# Designing a minibinder for a bacterial YCII-related domain-containing protein

Target sequence: MPEYLLLMHNDIPQRGEEGNANAWGDYLGGLQAADILEGGSAIGTGICVRKQGVAPPIAAHLSGYLRIQAEDLDEARTYLVGNPVYEAGGTVEIRELPRTD

Starting binder sequence: SNVPGDTPEEEEIRKILKKLLEEQIKILKDILMDEEKYSKENVEKLVKLMLISRILSKKIKRDPDIEKLKKEKKELTKKYVKLMEKVESQ

A model of the two together, with the target as the first chain:
């Protein structure tokens, strides 16, 4: 089963419109009960590092990630329903995690 | 049952799963025919049915009739996602 990365952004149009702990619990609980949630975490501050030269600035717009299973991008898209960032008008970026070998 | 070696429980799960997939297909077709059917109620119901169907699919052996329904649902889902993007971006 292919995996997808959901990257929650911090661009919710109105401050405080994101879901509370109950909304996140309901969303994650549903995905976990269906055995499609592989992992996730909030994404905090950090640094970019390169061996030589000035590294680019951190991607400060990312607030969290989830790894999910879906048959394809269309199915993964449907799993945004109930996602507190998405429902509040924020951006959820969906990336395929391709398998090699 | 068309699947050799099924238990009575697996046969019942297959009947339920077929009904759940048919309901998902009906909801998808309704929304695609009438954008007013793209509603919170129908969208949440669709997702709940999808999640339950995934749980049940893990409990049975592969079934050609169920795979046919899954293919139809997959094709409708492609059209549905395009409608979601259009409606949600307005």
């Amino acid at each position: 089963m292919p995996e997808y990365l959901l990257l929650m952004h911090n661009d919710i149009p109105q401050r405080g419109e994101e879901g509370n702990a109950n909304a996140w619990g309901d969303y994650l609980g549903g995905l976990q009960a269906a055995d499609i949630l592989e992992g996730g975490s909030a994404i905090g501050t950090g640094i970019c590092v390169r061996k030589q030269g000035v590294a680019p600035p951190i991607a400060a717009h990312l607030s969290g990630y989830l790894r999910i299973q879906a048959e394809d991008l269309d199915e993964a898209r449907t799993y945004l329903v109930g996602n507190p960032v998405y429902e509040a008008g924020g951006t959820v970026e969906i990336r395929e995690l391709p398998r090699t070998d | 049952s068309n699947v050799p070696g099924d238990t009575p429980e697996e046969e019942e799960i297959r009947k339920i799963l077929k009904k759940l997939l048919e309901e998902q297909i009906k909801i998808l077709k309704d929304i695609l025919m009438d954008e007013e059917k793209y509603s919170k109620e129908n969208v949440e119901k669709l997702v709940k049915l999808m999640l339950i169907s995934r749980i049940l699919s893990k409990k049975i052996k592969r079934d050609p009739d169920i795979e046919k329904l899954k293919k139809e649902k997959k094709e409708l889902t492609k059209k549905y996602v395009k409608l979601m993007e259009k409606v949600e971006s307005q």

All structures and outcomes here are computed predictions, not laboratory measurements.

## Val81Arg

What happens when arginine replaces Val81 in the binder's third helix?

Prediction: Binding is weaker than for the starting design, our first baseline. Valine rests against the target's Asp74 and Arg77, whereas the variant has no reliable placement. Arginine may be too long here, or repelled by Arg77.

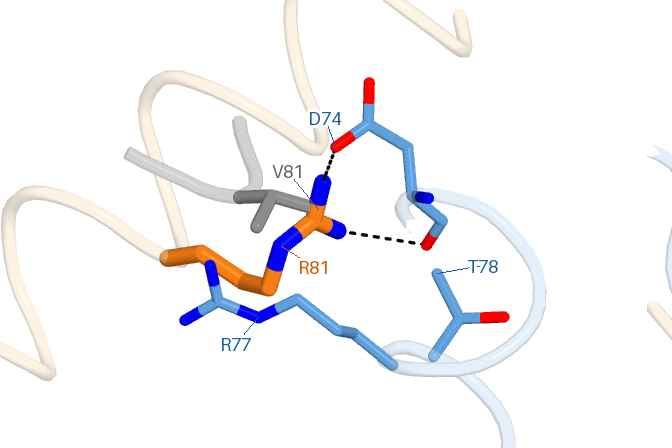
Val81Arg near the target's Asp74, Arg77 and Thr78, with the old side chain gray, the new one orange and target residues blue. The close-ups each come from a single predicted structure, whose polar contacts are dashed; some don't hold up in repeat predictions, and the text doesn't count them.

## Lys45Glu/Met50Lys

How do two charge changes in the second helix fare?

Prediction: The pair weakens binding, and the docking becomes uncertain. Lys45 has no consistent target contact, while Met50 lies against the target's Thr78 and Tyr79. A charge on that patch is the likelier problem, though neither mutation is tested alone.

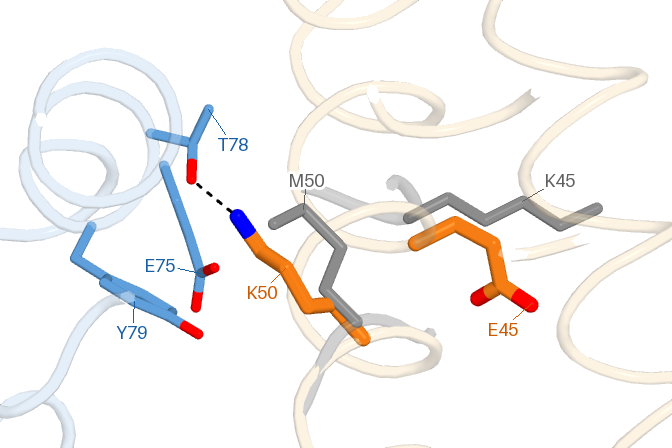
Lys45Glu/Met50Lys, with the target's Glu75, Thr78 and Tyr79.

## Glu44Gln/Arg54Leu

What follows from removing two charges from the second helix?

Prediction: Binding weakens, with no dependable bound arrangement. Glu44 only grazes the target's Val81, but Arg54 touches the target's Met1 and Ile36 and hydrogen-bonds to Gln69. Leucine cannot make that bond, a plausible but unisolated cause.

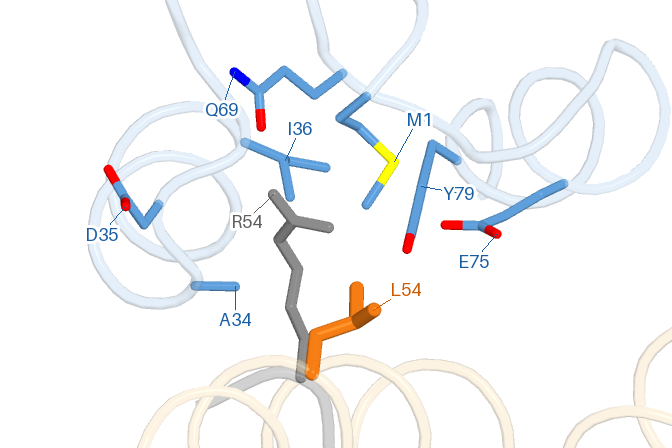
Arg54Leu, overlaid on the earlier design's pose, near the target's Met1, Ile36 and Gln69.

## Thr77His

What does histidine do at position 77 in the third helix?

Prediction: Binding is about the same. Histidine keeps threonine's contact with the target's Asp74 and adds hydrogen bonds to its backbone and to Thr78. However, binder Lys58 and Tyr80 lose packing, perhaps cancelling the gain. Thr77 stays.

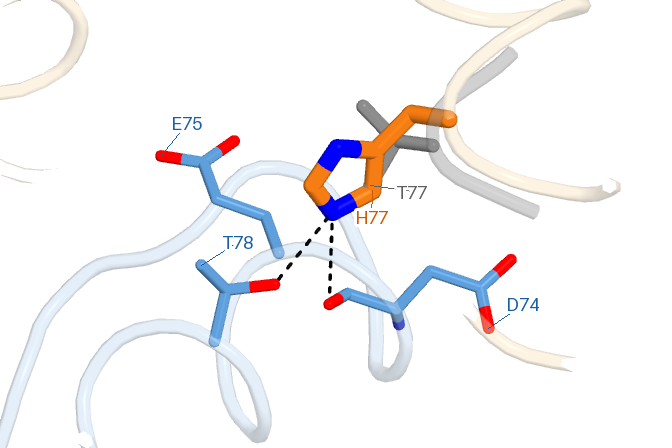
Thr77His beside the target's Asp74 and Thr78.

## Pro8Lys

Does replacing a proline in the first helix matter?

Prediction: Binding hardly changes. Neither residue makes steady contact with the target, and the baseline keeps Pro8.

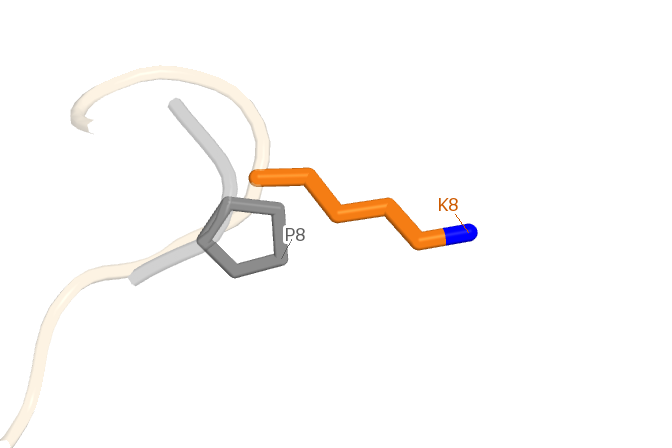
Pro8Lys, with no target residue close enough to draw.

## Ile55Lys

How does lysine compare with isoleucine at this second-helix position?

Prediction: The two bind similarly. Isoleucine touches the target's Ala33 and Ala34. Lysine still reaches Ala34 and hydrogen-bonds to the Ala33 backbone, while binder Lys58 loses packing against the target's Asp35. The mutation is not kept.

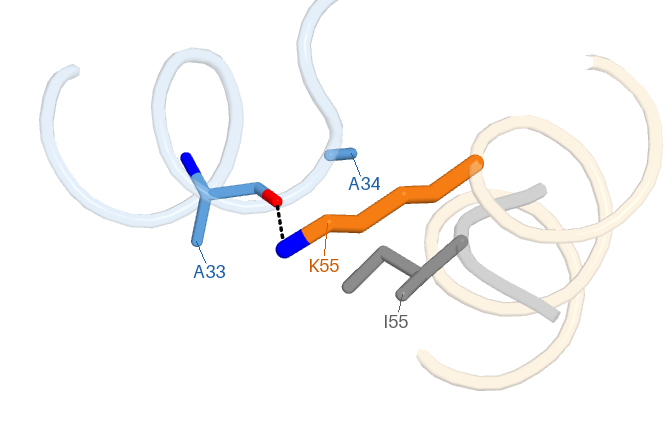
Ile55Lys beside the target's Ala33 and Ala34.

## Ile55Gly

What if position 55 has no side chain?

Prediction: Binding is stronger, and this variant becomes the baseline. Glycine only brushes the target's Ala34, and binder Met50 loses contact with the target's Tyr79, but binder Arg54 gains a salt bridge to the target's Glu71. Removing bulk may let the helix settle differently.

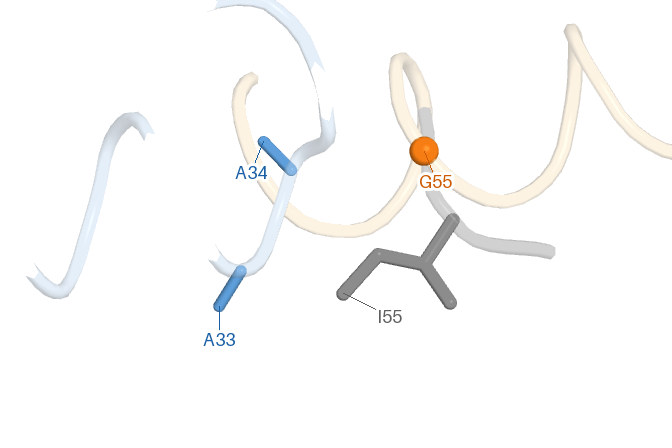
Ile55Gly beside the target's Ala33 and Ala34.

## Met50Ser/Lys78Arg

What comes of serine in the second helix and arginine in the third?

Prediction: Binding stays level, so the baseline stands. Serine trades methionine's packing on the target's Thr78 for a hydrogen bond to Tyr79. Arginine rests against the target's Asp74, which lysine only skims.

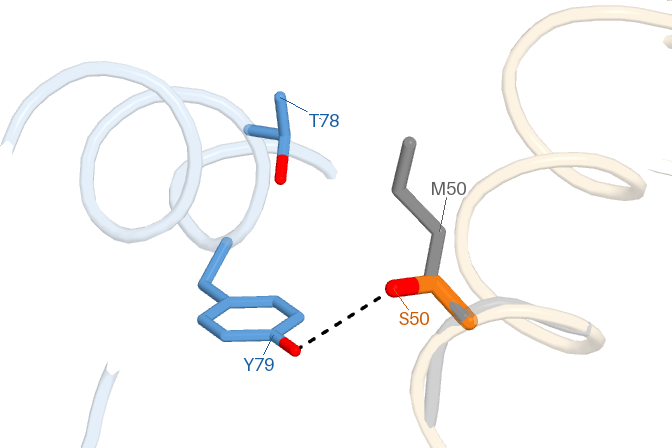
Met50Ser near the target's Thr78 and Tyr79.

## Lys78Arg

What does this arginine do alone?

Prediction: There is little difference in binding. Arginine keeps the positive charge and makes fuller contact with the target's Asp74, but that is not enough to displace the baseline.

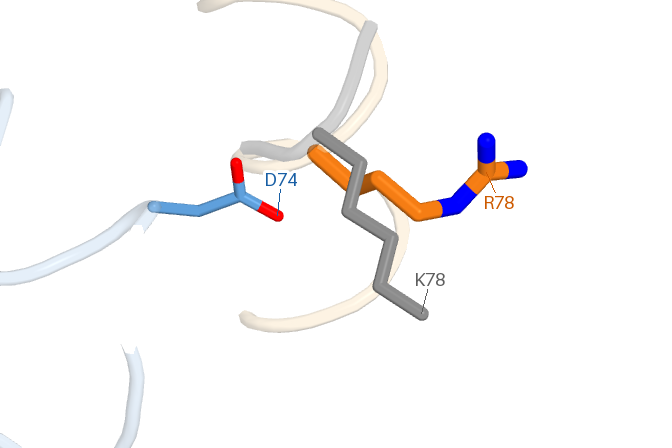
Lys78Arg beside the target's Asp74.

## Lys78Ala

How does alanine fare at the same position?

Prediction: Binding is again essentially unchanged. Like lysine, alanine scarcely meets the target's Asp74, suggesting that this baseline depends little on the charge here. Lys78 remains.

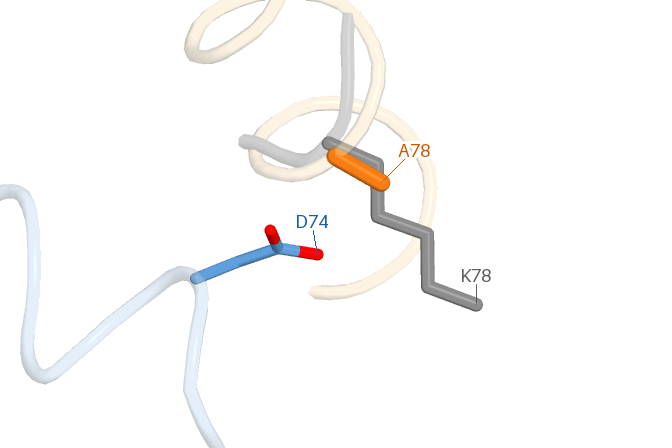
Lys78Ala beside the target's Asp74.

## Leu51Arg/Gly55Lys

What do two positive charges, a turn apart on the second helix, do?

Prediction: Binding is much weaker, and no convincing complex forms. In the baseline, Leu51 nestles against the target's Ala34 and Tyr79, while Gly55 grazes Ala34. Lysine was tolerated at 55 earlier, which casts suspicion on the arginine.

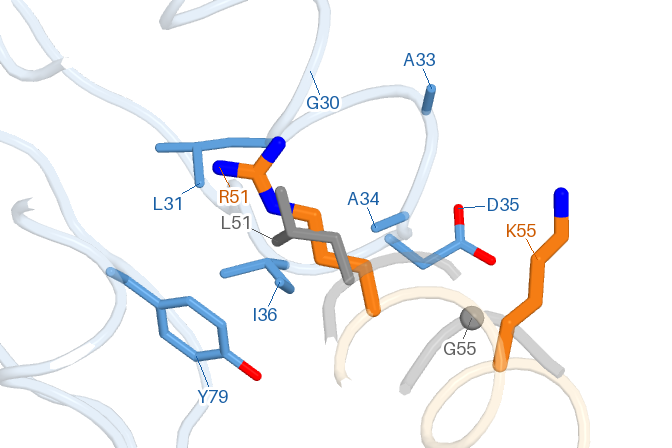
Leu51Arg/Gly55Lys near the target's Ala33, Ala34 and Tyr79.

## Leu51Arg

What happens with this mutation by itself?

Prediction: Binding is still far weaker, and the docking is again unresolved. Arginine alone is therefore enough to cause a large loss. Leucine's patch on the target, at Ala34 and Tyr79, is largely nonpolar and probably cannot compensate for burying a charge.

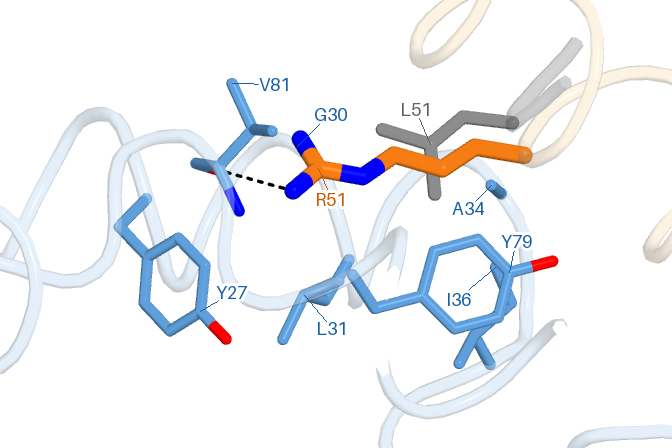
Leu51Arg among the target's Leu31, Ala34, Ile36 and Tyr79.

## Val43Ala/Lys78Arg

How does a smaller second-helix residue combine with arginine at 78?

Prediction: Binding becomes much stronger, making this the new baseline. Alanine retains valine's contact with the target's Val81, and arginine settles against Asp74. Binder Glu88 gains a hydrogen bond to the target's Tyr86, while binder Glu85 stops packing on the target's Arg77.

Since Lys78Arg alone made little difference, the gain probably needs Val43Ala, alone or in combination. A smaller side chain may allow a closer fit, though the contacts do not clearly explain so large a change.

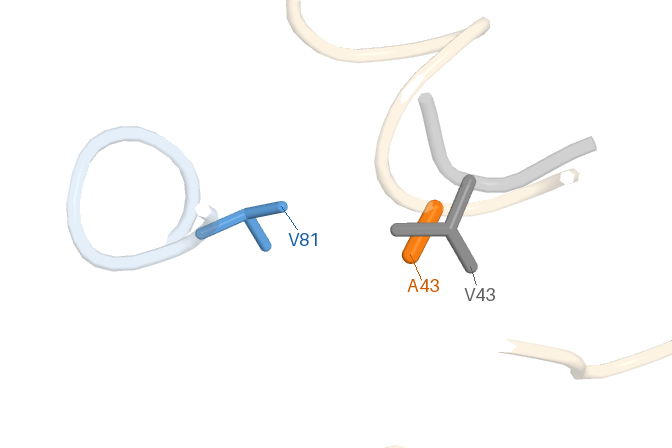
Val43Ala beside the target's Val81.

## Met50Ser/Glu88Ala

What happens when position 50 shrinks and the third helix loses a glutamate?

Prediction: The result is stronger binding, and both mutations join the baseline. Serine again swaps packing on the target's Thr78 for a hydrogen bond to Tyr79. Alanine gives up Glu88's salt bridge to the target's Arg77 and hydrogen bond to Tyr86, yet binder Tyr80 and Met84 now lie against the target's Thr78 and Arg77, respectively. This packing may outweigh the lost bonds, but neither mutation can take sole credit.

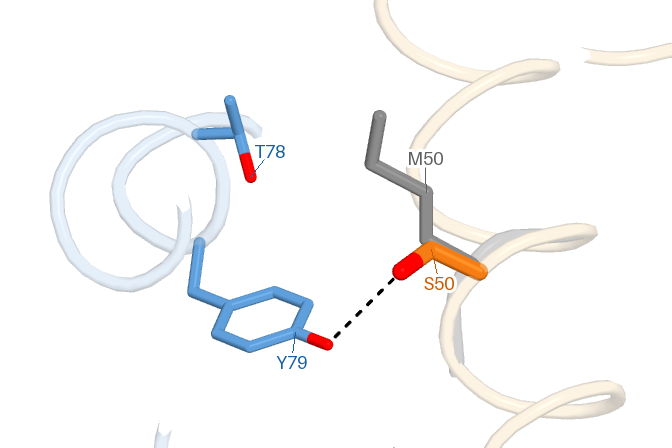
Met50Ser near the target's Thr78 and Tyr79.

## Lys58Asn/Tyr80His

What is the effect of one polar substitution in each contacting helix?

Prediction: Binding weakens sharply, leaving the binder's placement uncertain. Lys58 forms a salt bridge with the target's Asp35 and hydrogen-bonds to its backbone and to Gln69. Asparagine lacks that reach and charge. Histidine also replaces the tyrosine ring lying on the target's Thr78, so either mutation could be responsible.

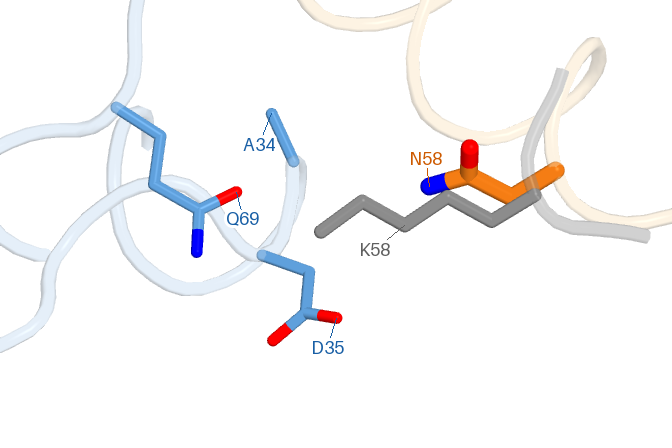
Lys58Asn near the target's Asp35 and Gln69.

## Ser50Lys

How does lysine compare with serine here?

Prediction: Lysine makes binding much weaker. It touches the target's Glu75 and Tyr79 but loses serine's hydrogen bond. Binder Arg54 also leaves the target's Met1, and binder Lys58 loses its bond to the target's Gln69. Since the similarly long methionine is tolerated, charge may matter more than size.

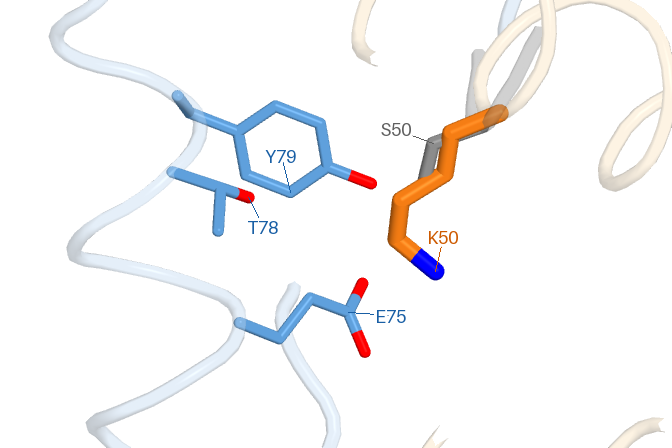
Ser50Lys near the target's Glu75, Thr78 and Tyr79.

## Leu51His/Lys58Arg

What do histidine and arginine bring to these second-helix sites?

Prediction: Binding is far weaker, without a trustworthy docked structure. Baseline Leu51 fits among the target's Gly30, Ala34, Ile36 and Tyr79, where a polar ring probably sits poorly. Arginine preserves Lys58's charge but may distort its bonds to the target's Asp35 and Gln69. The two effects cannot be separated.

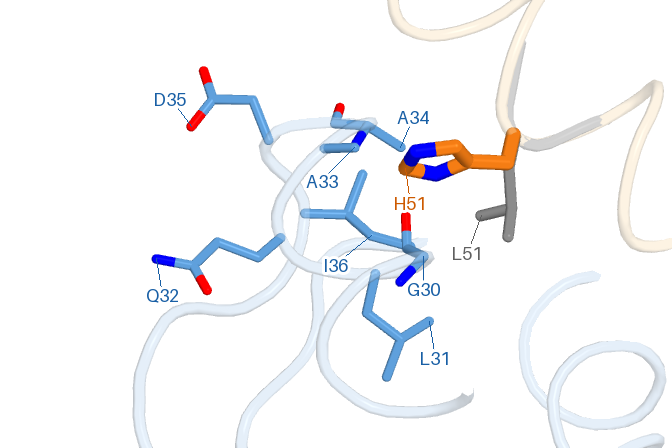
Leu51His, overlaid on the earlier design's pose, near the target's Gly30, Ala34 and Ile36.

## Leu51Lys/Arg78His

How does lysine at 51 fare with histidine at 78?

Prediction: Once more, binding is much weaker. Lysine keeps leucine's contacts with the target's Ala34, Ile36 and Tyr79 but loses Gly30. Binder Lys58 loses its packing and backbone bond at the target's Asp35.

Histidine adds a hydrogen bond to the target's Asp74, and binder Val47 and Arg54 gain contacts with the target's Thr78 and Gln69, respectively, without rescuing the design. Given the Leu51Arg result, a buried charge at 51 is the likelier cause.

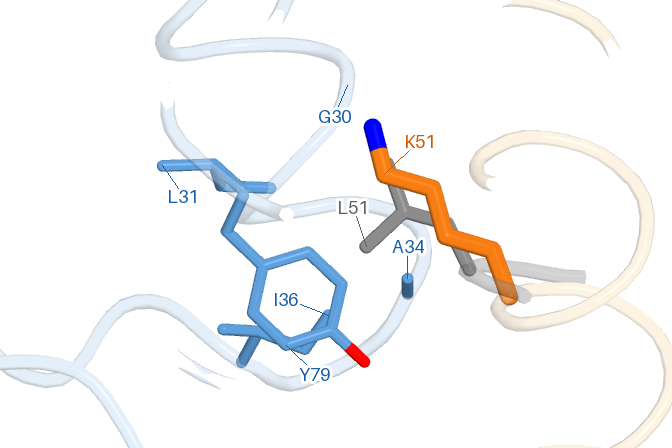
Leu51Lys among the target's Gly30, Ala34, Ile36 and Tyr79.

## Ser57Ala

Does alanine at position 57 in the second helix change anything?

Prediction: Binding is comparable. Alanine generally favors helices, but neither residue consistently touches the target. Ser57 stays.

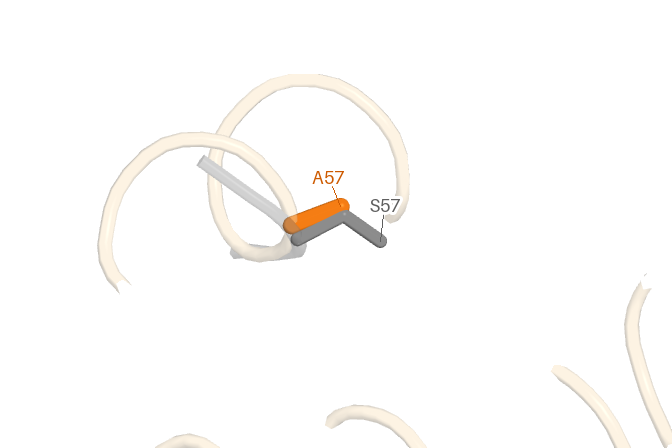
Ser57Ala, with no target residue close enough to draw.

## The resulting design

The best design carries Val43Ala/Met50Ser/Ile55Gly/Lys78Arg/Glu88Ala. Its interface is modelled with confidence, and its predicted binding is much stronger than the starting design's.

Final binder sequence: SNVPGDTPEEEEIRKILKKLLEEQIKILKDILMDEEKYSKENAEKLVKLSLISRGLSKKIKRDPDIEKLKKEKKELTRKYVKLMEKVASQ

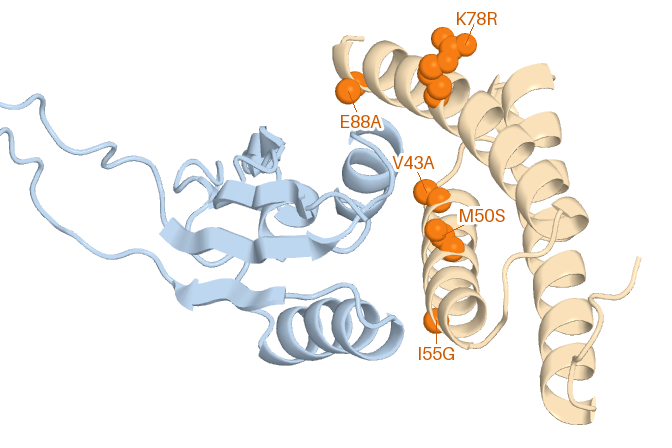
The whole final complex, with the target pale blue, the binder pale orange and side chains that differ from the start as orange spheres.

## What this target wants from a binder

On the second helix, the predictions favor nonpolar leucine at 51, against the target's Gly30, Ala34, Ile36 and Tyr79. They also favor keeping two long, positive side chains nearby. Arg54 spans the target's Met1 and Ile36 and pairs with Glu75, while Lys58 engages the target's Asp35 and Gln69. Both were changed only in pairs, so their individual importance is less certain.

Small residues suit the surrounding binder positions: alanine at 43, joining Val47 against the target's Val81; serine at 50, bonding to the target's Tyr79; and glycine at 55. Of these, only glycine is shown to help alone.

On the third helix, the favored design keeps compact Val81 against the target's Asp74 and Arg77, Tyr80 on the target's Thr78, and Met84 on the target's Arg77. Binder Lys74 pairs with the target's Asp72. Binder positions 77 and 78, both facing the target's Asp74, tolerate some variation.

The predictions argue against charged or polar replacements for binder Leu51, lysine at 50 and arginine at 81. They also caution against judging a mutation by its added hydrogen bonds, since the fit of the whole interface appears to matter more.